Interviewer: How does a binder fit a site where aromatic loop residues lie among lysines and carboxylates, mixing greasy surface with charge? Our target is a DUF4065 domain-containing protein from Bacillota.

Its sequence is: MTYLEKNSIIIKQICENESELGKKKLQKFMYLIERKGVNLGLNYSIHYFGPYSSKLDNTMHILESDDKIVINTSRITHTIHLGEEPIEGNLEDNEQEAVNFVLSKFKDKSAYDLEAITTLDYVATEMLNGEGSDEQIIDKVKQIKGTKFTKEHLESNLKLLKQLEYV

The starting minibinder is: MKKLSKKELKEKYEKQRREFMIKDLQNFIKENRKYLKKIGLAGTKEEKELIIEFFDNRYRASADNEEEYKEVLKVFLKLLEKELNQ

Predicted structure:
Amino acid sequence: MTYLEKNSIIIKQICENESELGKKKLQKFMYLIERKGVNLGLNYSIHYFGPYSSKLDNTMHILESDDKIVINTSRITHTIHLGEEPIEGNLEDNEQEAVNFVLSKFKDKSAYDLEAITTLDYVATEMLNGEGSDEQIIDKVKQIKGTKFTKEHLESNLKLLKQLEYV
Amino acid sequence: MKKLSKKELKEKYEKQRREFMIKDLQNFIKENRKYLKKIGLAGTKEEKELIIEFFDNRYRASADNEEEYKEVLKVFLKLLEKELNQ
């Protein structure tokens, strides 16, 4: 199964799970799924607005051109919906379990919360190599995000990430 | 160990955030230098629109709001203008 096929199936399931899916939220869900052990080939990096995959963005354009998704740009937040062409296929059982885990645990989180969560995870794992203290992780996130997130909000979400075994 | 006031901590983090933004935008320009120099040297209205469209591909959907996006776009254009005038 190609990365495009696998990513497409997952995007379909996220669209089905989310009543109002934005591009920003999609980036965060896919990040968390890949971090949970599904090889999606997304190659996330840290950008000014948080972890970002240009490969996922390219995949969305391919799906839009194939009428498999519709991206509504009439609002400030671009929303993603399933198109008229079906997305077919099935994930392997372990991959489906990872997707189900992420969607169930993060379903009710806002894009704001998911940005904090994914930035914390990226800092802890990619920037500090799993060797950072909680204080070091939070300080680094504040260097990237400024005052957008309070210390208390970051501490709460870092605890969540530990409970869910991401960090 | 020196303790910073709430105001001093805010100023520290906002400075570091701005520095991160500049580095990220400089990397974006560097990665796309050949294309951006080509379209920027023409200097037409259509060229400016192409530059903005190219920037939008990475940054528009990830911004929290229009004001934040426009601020980052302004910094991007200033950095690009400096790069093109070398």
């Amino acid at each position: 199964m190609t990365y495009l096929e696998k990513n497409s199936i997952i995007i379909k399931q996220i669209c089905e799970n989310e009543s109002e899916l934005g591009k920003k939220k999609l980036q965060k869900f896919m990040y968390l799924i890949e971090r949970k052990g599904v090889n999606l080939g997304l190659n996330y990096s840290i950008h000014y607005f948080g972890p970002y995959s240009s490969k996922l963005d390219n995949t969305m354009h391919i799906l839009e051109s194939d009428d498999k998704i519709v991206i509504n740009t009439s609002r400030i937040t671009h929303t993603i919906h399933l198109g008229e062409e079906p997305i077919e296929g099935n994930l392997e059982d372990n991959e489906q379990e990872a997707v189900n885990f992420v969607l169930s645990k993060f379903k009710d989180k806002s894009a704001y919360d998911l940005e904090a969560i994914t930035t914390l995870d990226y800092v802890a794992t990619e920037m500090l190599n799993g060797e950072g203290s909680d204080e070091q992780i939070i300080d680094k996130v504040k260097q990237i995000k400024g005052t957008k997130f309070t210390k208390e909000h970051l501490e709460s979400n870092l605890k969540l990430l530990k409970q869910l075994e991401y960090v | 160990m020196k303790k910073l006031s709430k105001k001093e901590l805010k100023e520290k983090y906002e400075k570091q955030r701005r520095e991160f933004m500049i580095k990220d935008l400089q990397n974006f320009i560097k990665e796309n230098r050949k294309y951006l120099k080509k379209i920027g040297l023409a200097g037409t209205k259509e060229e400016k629109e192409l530059i903005i469209e190219f920037f939008d591909n990475r940054y528009r959907a990830s911004a929290d709001n229009e004001e934040e996006y426009k601020e980052v776009l302004k910094v991007f254009l200033k950095l690009l203008e400096k790069e093109l005038n070398q």

Designer: Every structure and binding effect here is a model's prediction, and none is an experimental finding. Each step is compared with the parent, the best design so far.

Interviewer: Step one is N32T/R58Q/S62N. Binder Asn32 has no lasting contact; in helix 2, Arg58 touches target His47 and Tyr52, and Ser62 touches target Phe49.

Designer: The swaps are predicted to boost binding and carry forward. Gln58 hydrogen-bonds to target His47, and Asn62 gains a backbone hydrogen bond with target Lys24. Binder Glu68 also pairs with target Lys148. These polar links may help, though no swap earns sole credit.

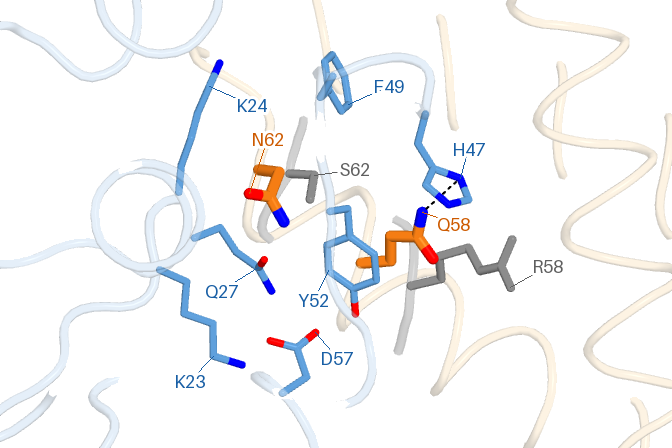
S62N and R58Q near target Lys24, His47, Phe49 and Tyr52, with old side chains gray, new ones orange and target residues blue. The close-ups each come from a single predicted structure, whose polar contacts are dashed; some don't hold up in repeat predictions, and the text doesn't count them.

Interviewer: And R17Q/Y59P/R60D? Arg17, in helix 1, hydrogen-bonds to target Tyr48; Tyr59 meets target Phe49, and Arg60 grazes target Ile76.

Designer: The modelled interaction gets much weaker, with no reliable placement. Losing arginine's reach or distorting helix 2 with proline could be responsible.

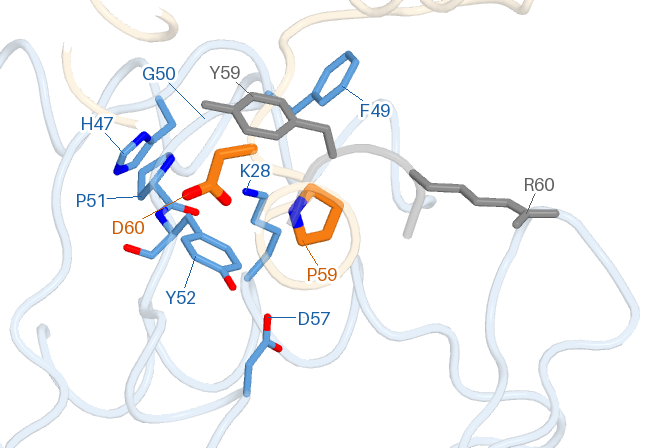
R60D and Y59P, laid onto the parent's pose, near target Phe49 and Tyr52.

Interviewer: What about N57F/E68M? Asn57 skims target Asp57 and His61, while Glu68, in helix 3, contacts target Phe49 and Lys148.

Designer: That is computed to be unfavorable. Phe57 settles against target Asp57 and His61, but Met68 loses the salt bridge, and binder Arg17 releases target Tyr48. The losses probably outweigh the packing.

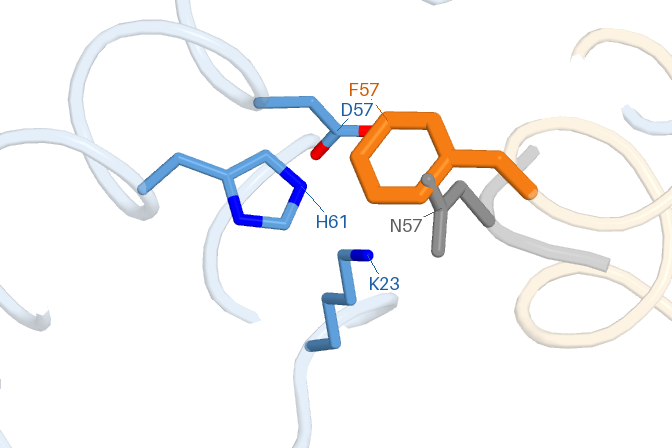
N57F beside target Lys23, Asp57 and His61.

Interviewer: Take R17D/F20L/N62Q. Binder Arg17 and Phe20 both lie against target Tyr48 and Ile144; Asn62 meets target Lys24.

Designer: Predicted binding diminishes sharply, leaving no trustworthy pose. Shrinking both helix 1 side chains and reversing a charge may undo their shared packing.

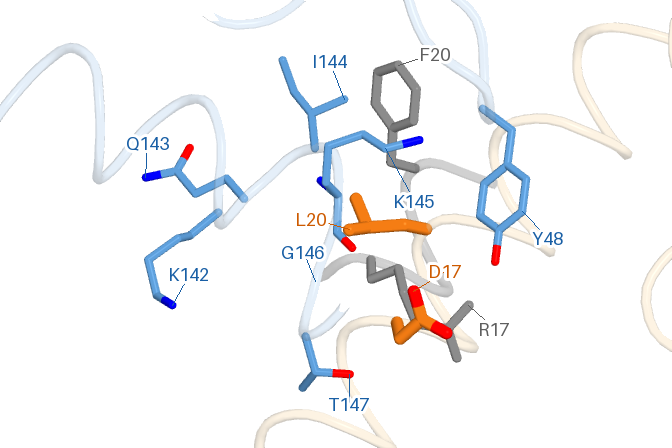
R17D and F20L near target Tyr48 and Ile144.

Interviewer: How does K10Q/E14N/D24S fare? Lys10 and Glu14 contact target Thr147, and Asp24 hydrogen-bonds to target His47 and the Tyr48 backbone.

Designer: It is computed to be strongly unfavorable. Gln10 and Asn14 hardly reach target Thr147, and Ser24 merely rests on target Tyr48. Lost hydrogen bonds along helix 1 are the likely cause.

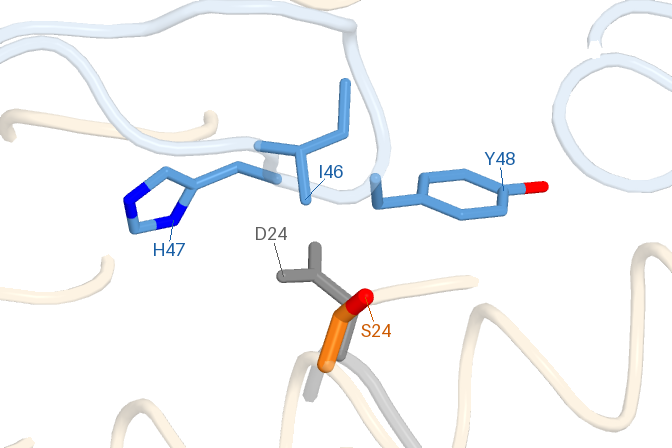
D24S beside target His47 and Tyr48.

Interviewer: And D64H/E68Y? Loop residue Asp64 forms salt bridges with target Lys24 and Lys148, sharing the latter with binder Glu68.

Designer: The modelled interaction weakens greatly. His64 hydrogen-bonds to target Lys148 and Tyr68 brushes it, apparently a poor substitute for carboxylates facing lysines.

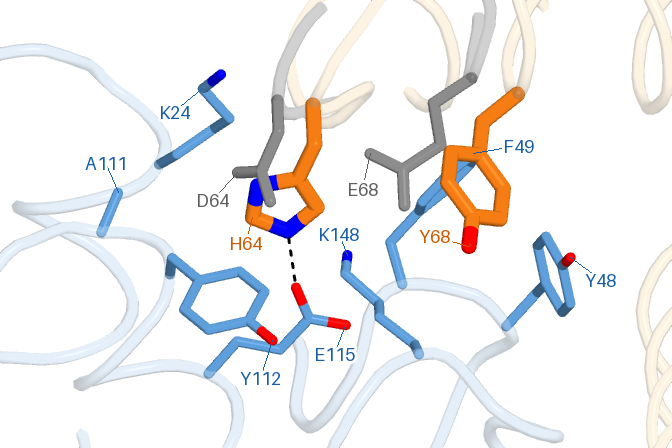
D64H and E68Y near target Lys24, Phe49 and Lys148.

Interviewer: What happens with D24Y/A61E? Asp24 holds the target's Tyr48 backbone, and Ala61, in helix 2, touches target Lys23 and His78.

Designer: The pair is predicted to diminish binding. Glu61 gains a salt bridge with target Lys23, but Tyr24 loses the backbone hydrogen bond, and binder Glu14 leaves target Thr147. The bulky ring may shift helix 1.

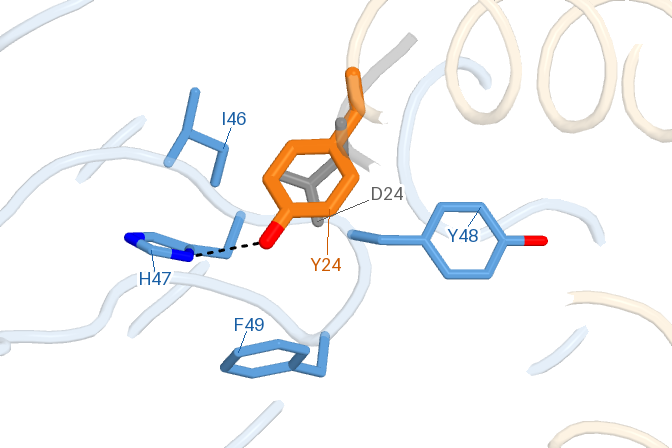
D24Y beside target His47 and Tyr48.

Interviewer: Consider E14S/F20T/R60K. Glu14 bonds to target Thr147, Phe20 nestles against target Ile46, His47, Tyr48 and Ile144, and Arg60 grazes target Ile76.

Designer: The computed effect is very unfavorable, and the pose is uncertain. Threonine is plausibly too small and polar for that patch, though Ser14 may also contribute.

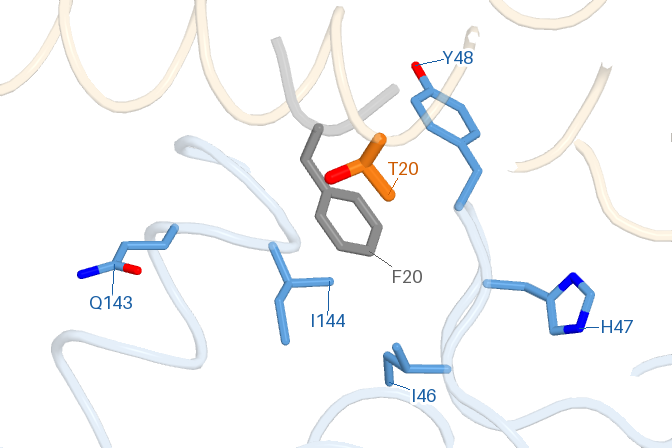
F20T among target Ile46, Tyr48 and Ile144.

Interviewer: What of A61H/E68K? Ala61 sits against target Lys23 and His78; Glu68 pairs with target Lys148.

Designer: The modelled interaction gets weaker. The new histidine hydrogen-bonds to target His78, but the salt bridge disappears and binder Asn62 leaves target Lys24. Charge reversal is a likely culprit.

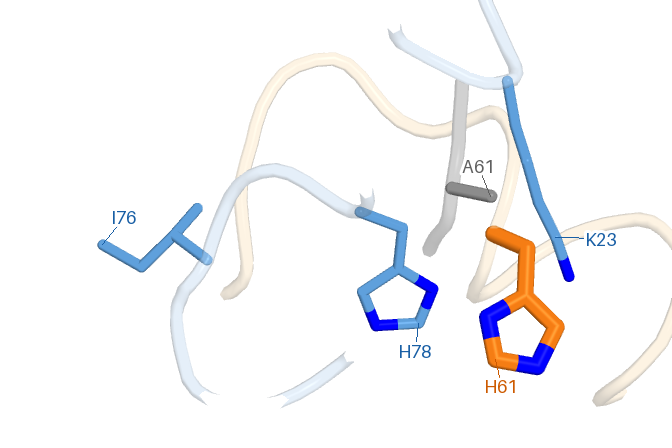
A61H near target Lys23 and His78.

Interviewer: And Y13D/D24S/E68M? Tyr13, in helix 1, hydrogen-bonds to target Asp139; Asp24 grips target His47 and Tyr48, and Glu68 meets target Lys148.

Designer: Binding is predicted to diminish greatly, with no dependable pose. Each swap removes a polar partner, and Asp13 might also repel target Asp139.

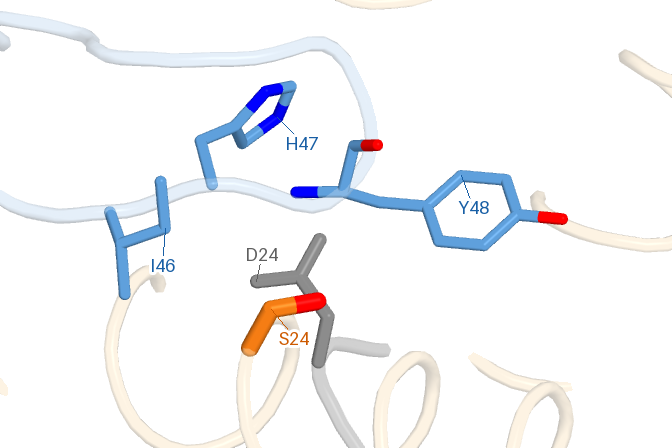
D24S near target Ile46, His47 and Tyr48.

Interviewer: How about N62Q/K74E? Asn62 contacts target Lys24 and Phe49, while Lys74, in helix 3, has no persistent target partner.

Designer: The modelled interaction gets stronger, and this becomes the parent. Gln62 keeps those contacts and reaches target Tyr52. Its extra methylene may explain the gain, or Glu74 may suit this lysine-rich site from a distance.

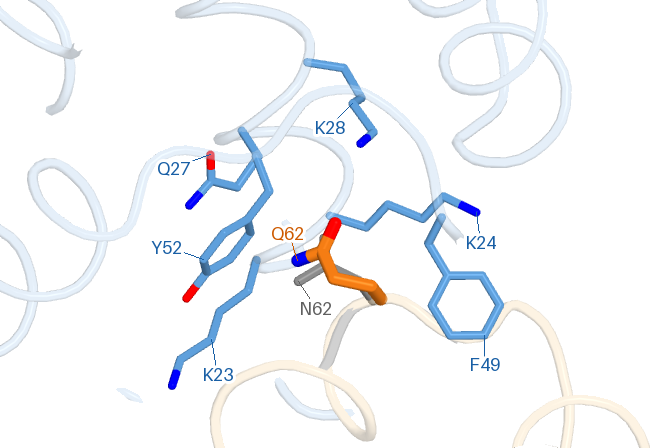
N62Q beside target Lys24, Phe49 and Tyr52.

Interviewer: Take F20Y/E71L. Phe20 covers the patch around target Ile46, and Glu71, in helix 3, skims target Tyr48.

Designer: This is computed to be highly unfavorable. Tyr20 retains target Tyr48 and Ile144 but loses Ile46 and His47, suggesting the hydroxyl fits poorly. Leu71 makes no lasting contact and could share the blame.

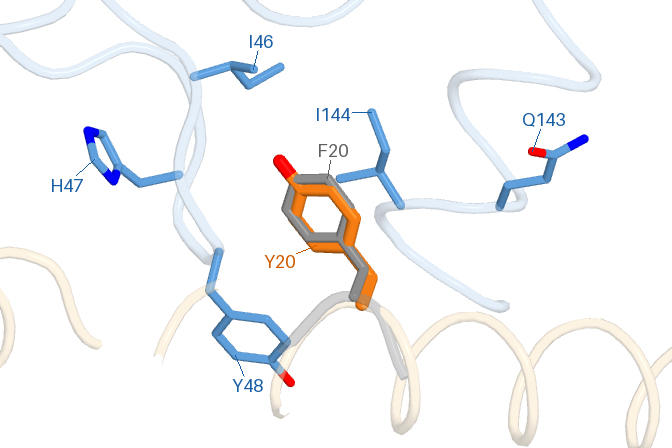
F20Y among target Ile46, His47, Tyr48 and Ile144.

Interviewer: And Q58R/Q62E/A63I? Gln58 bonds to target His47, Gln62 to target Lys24, and loop residue Ala63 touches target Phe49.

Designer: Predicted binding diminishes. Both hydrogen bonds vanish, and Ile63 meets target Tyr48 instead, so this segment may sit less snugly.

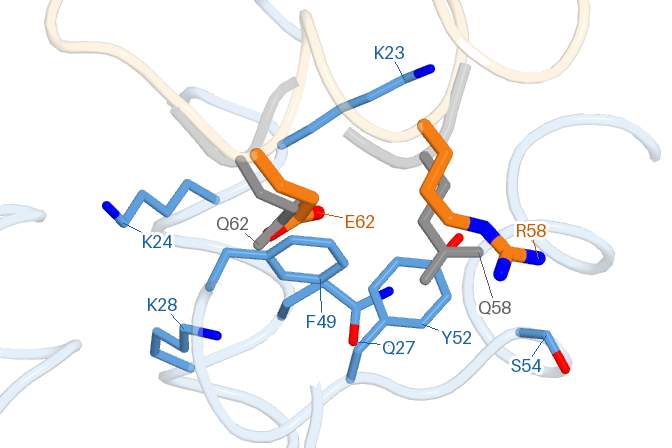
Q62E and Q58R near target Lys24, Phe49 and Tyr52.

Interviewer: What does R17L/F20V/E71S do? Binder Arg17 and Phe20 press against target Tyr48, which binder Glu71 only brushes.

Designer: The modelled interaction becomes far weaker, without a credible placement. Smaller hydrophobic residues probably cannot replace arginine's hydrogen bonding and phenylalanine's broad face.

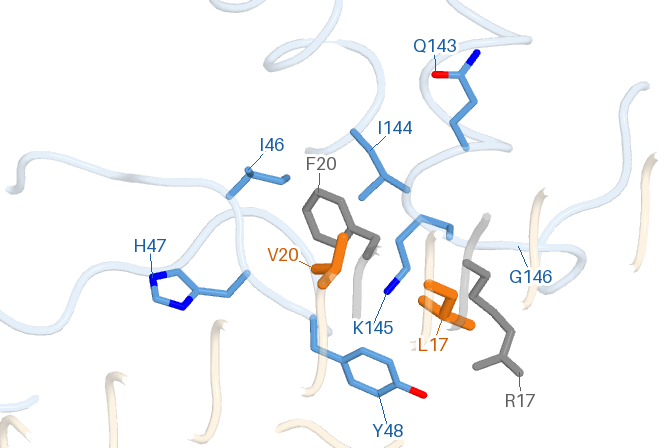
R17L and F20V near target Tyr48 and Ile144.

Interviewer: Consider I52E/Q58R. Ile52, in helix 2, has no regular target contact; Gln58 engages target His47 and Tyr52.

Designer: Predicted binding is essentially unchanged, so the parent stays. Here Arg58 keeps both partners and the hydrogen bond, suggesting that either side chain can serve.

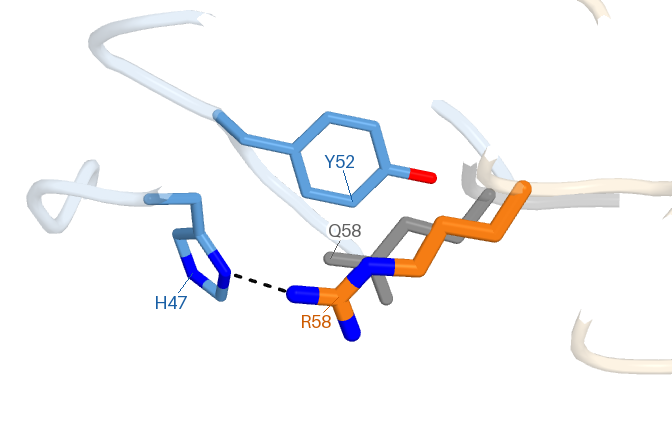
Q58R beside target His47 and Tyr52.

Interviewer: And N57S/E68R? Asn57 lightly touches target Asp57, and Glu68 pairs with target Lys148.

Designer: The combination is computed to be unfavorable. Ser57 hydrogen-bonds to target Asp57 and Arg68 to target Tyr48, but placing a positive charge beside target Lys148 probably costs more.

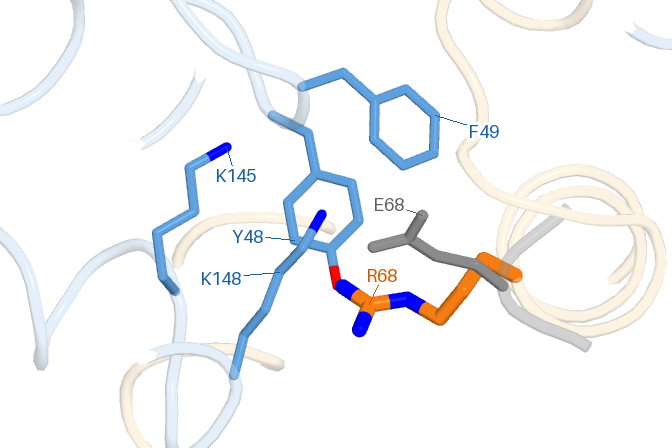
E68R near target Tyr48, Phe49 and Lys148.

Interviewer: Which design comes out best?

Designer: The one carrying N32T/R58Q/S62Q/K74E, which has a confidently modelled interface and is predicted to bind much better than the start.

Its sequence is: MKKLSKKELKEKYEKQRREFMIKDLQNFIKETRKYLKKIGLAGTKEEKELIIEFFDNQYRAQADNEEEYKEVLEVFLKLLEKELNQ

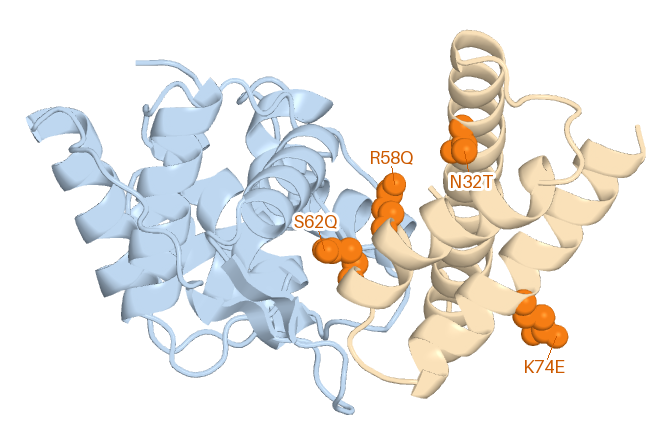
The final complex, with the target pale blue, the binder pale orange and side chains differing from the start as orange spheres.

Interviewer: So what does this target want from a binder?

Designer: Because the swaps come in groups, each preference is an inference. In helix 1, the predictions favor an unsubstituted aromatic ring, Phe20, against target Ile46, His47, Tyr48 and Ile144. Hydrogen-bonding side chains flank it: Arg17 and Asp24 for target Tyr48, Tyr13 for target Asp139, and Glu14 for target Thr147.

Further along, they favor glutamine or arginine at binder position 58 and a neutral amide at 62, with glutamine reaching target Tyr52. Carboxylates at 64 and 68 suit the target's Lys24 and Lys148 patch. The predictions argue against shortening the helix 1 contact residues, adding bulk at 20 or 24, and neutralizing or reversing those carboxylates, even when new contacts appear elsewhere.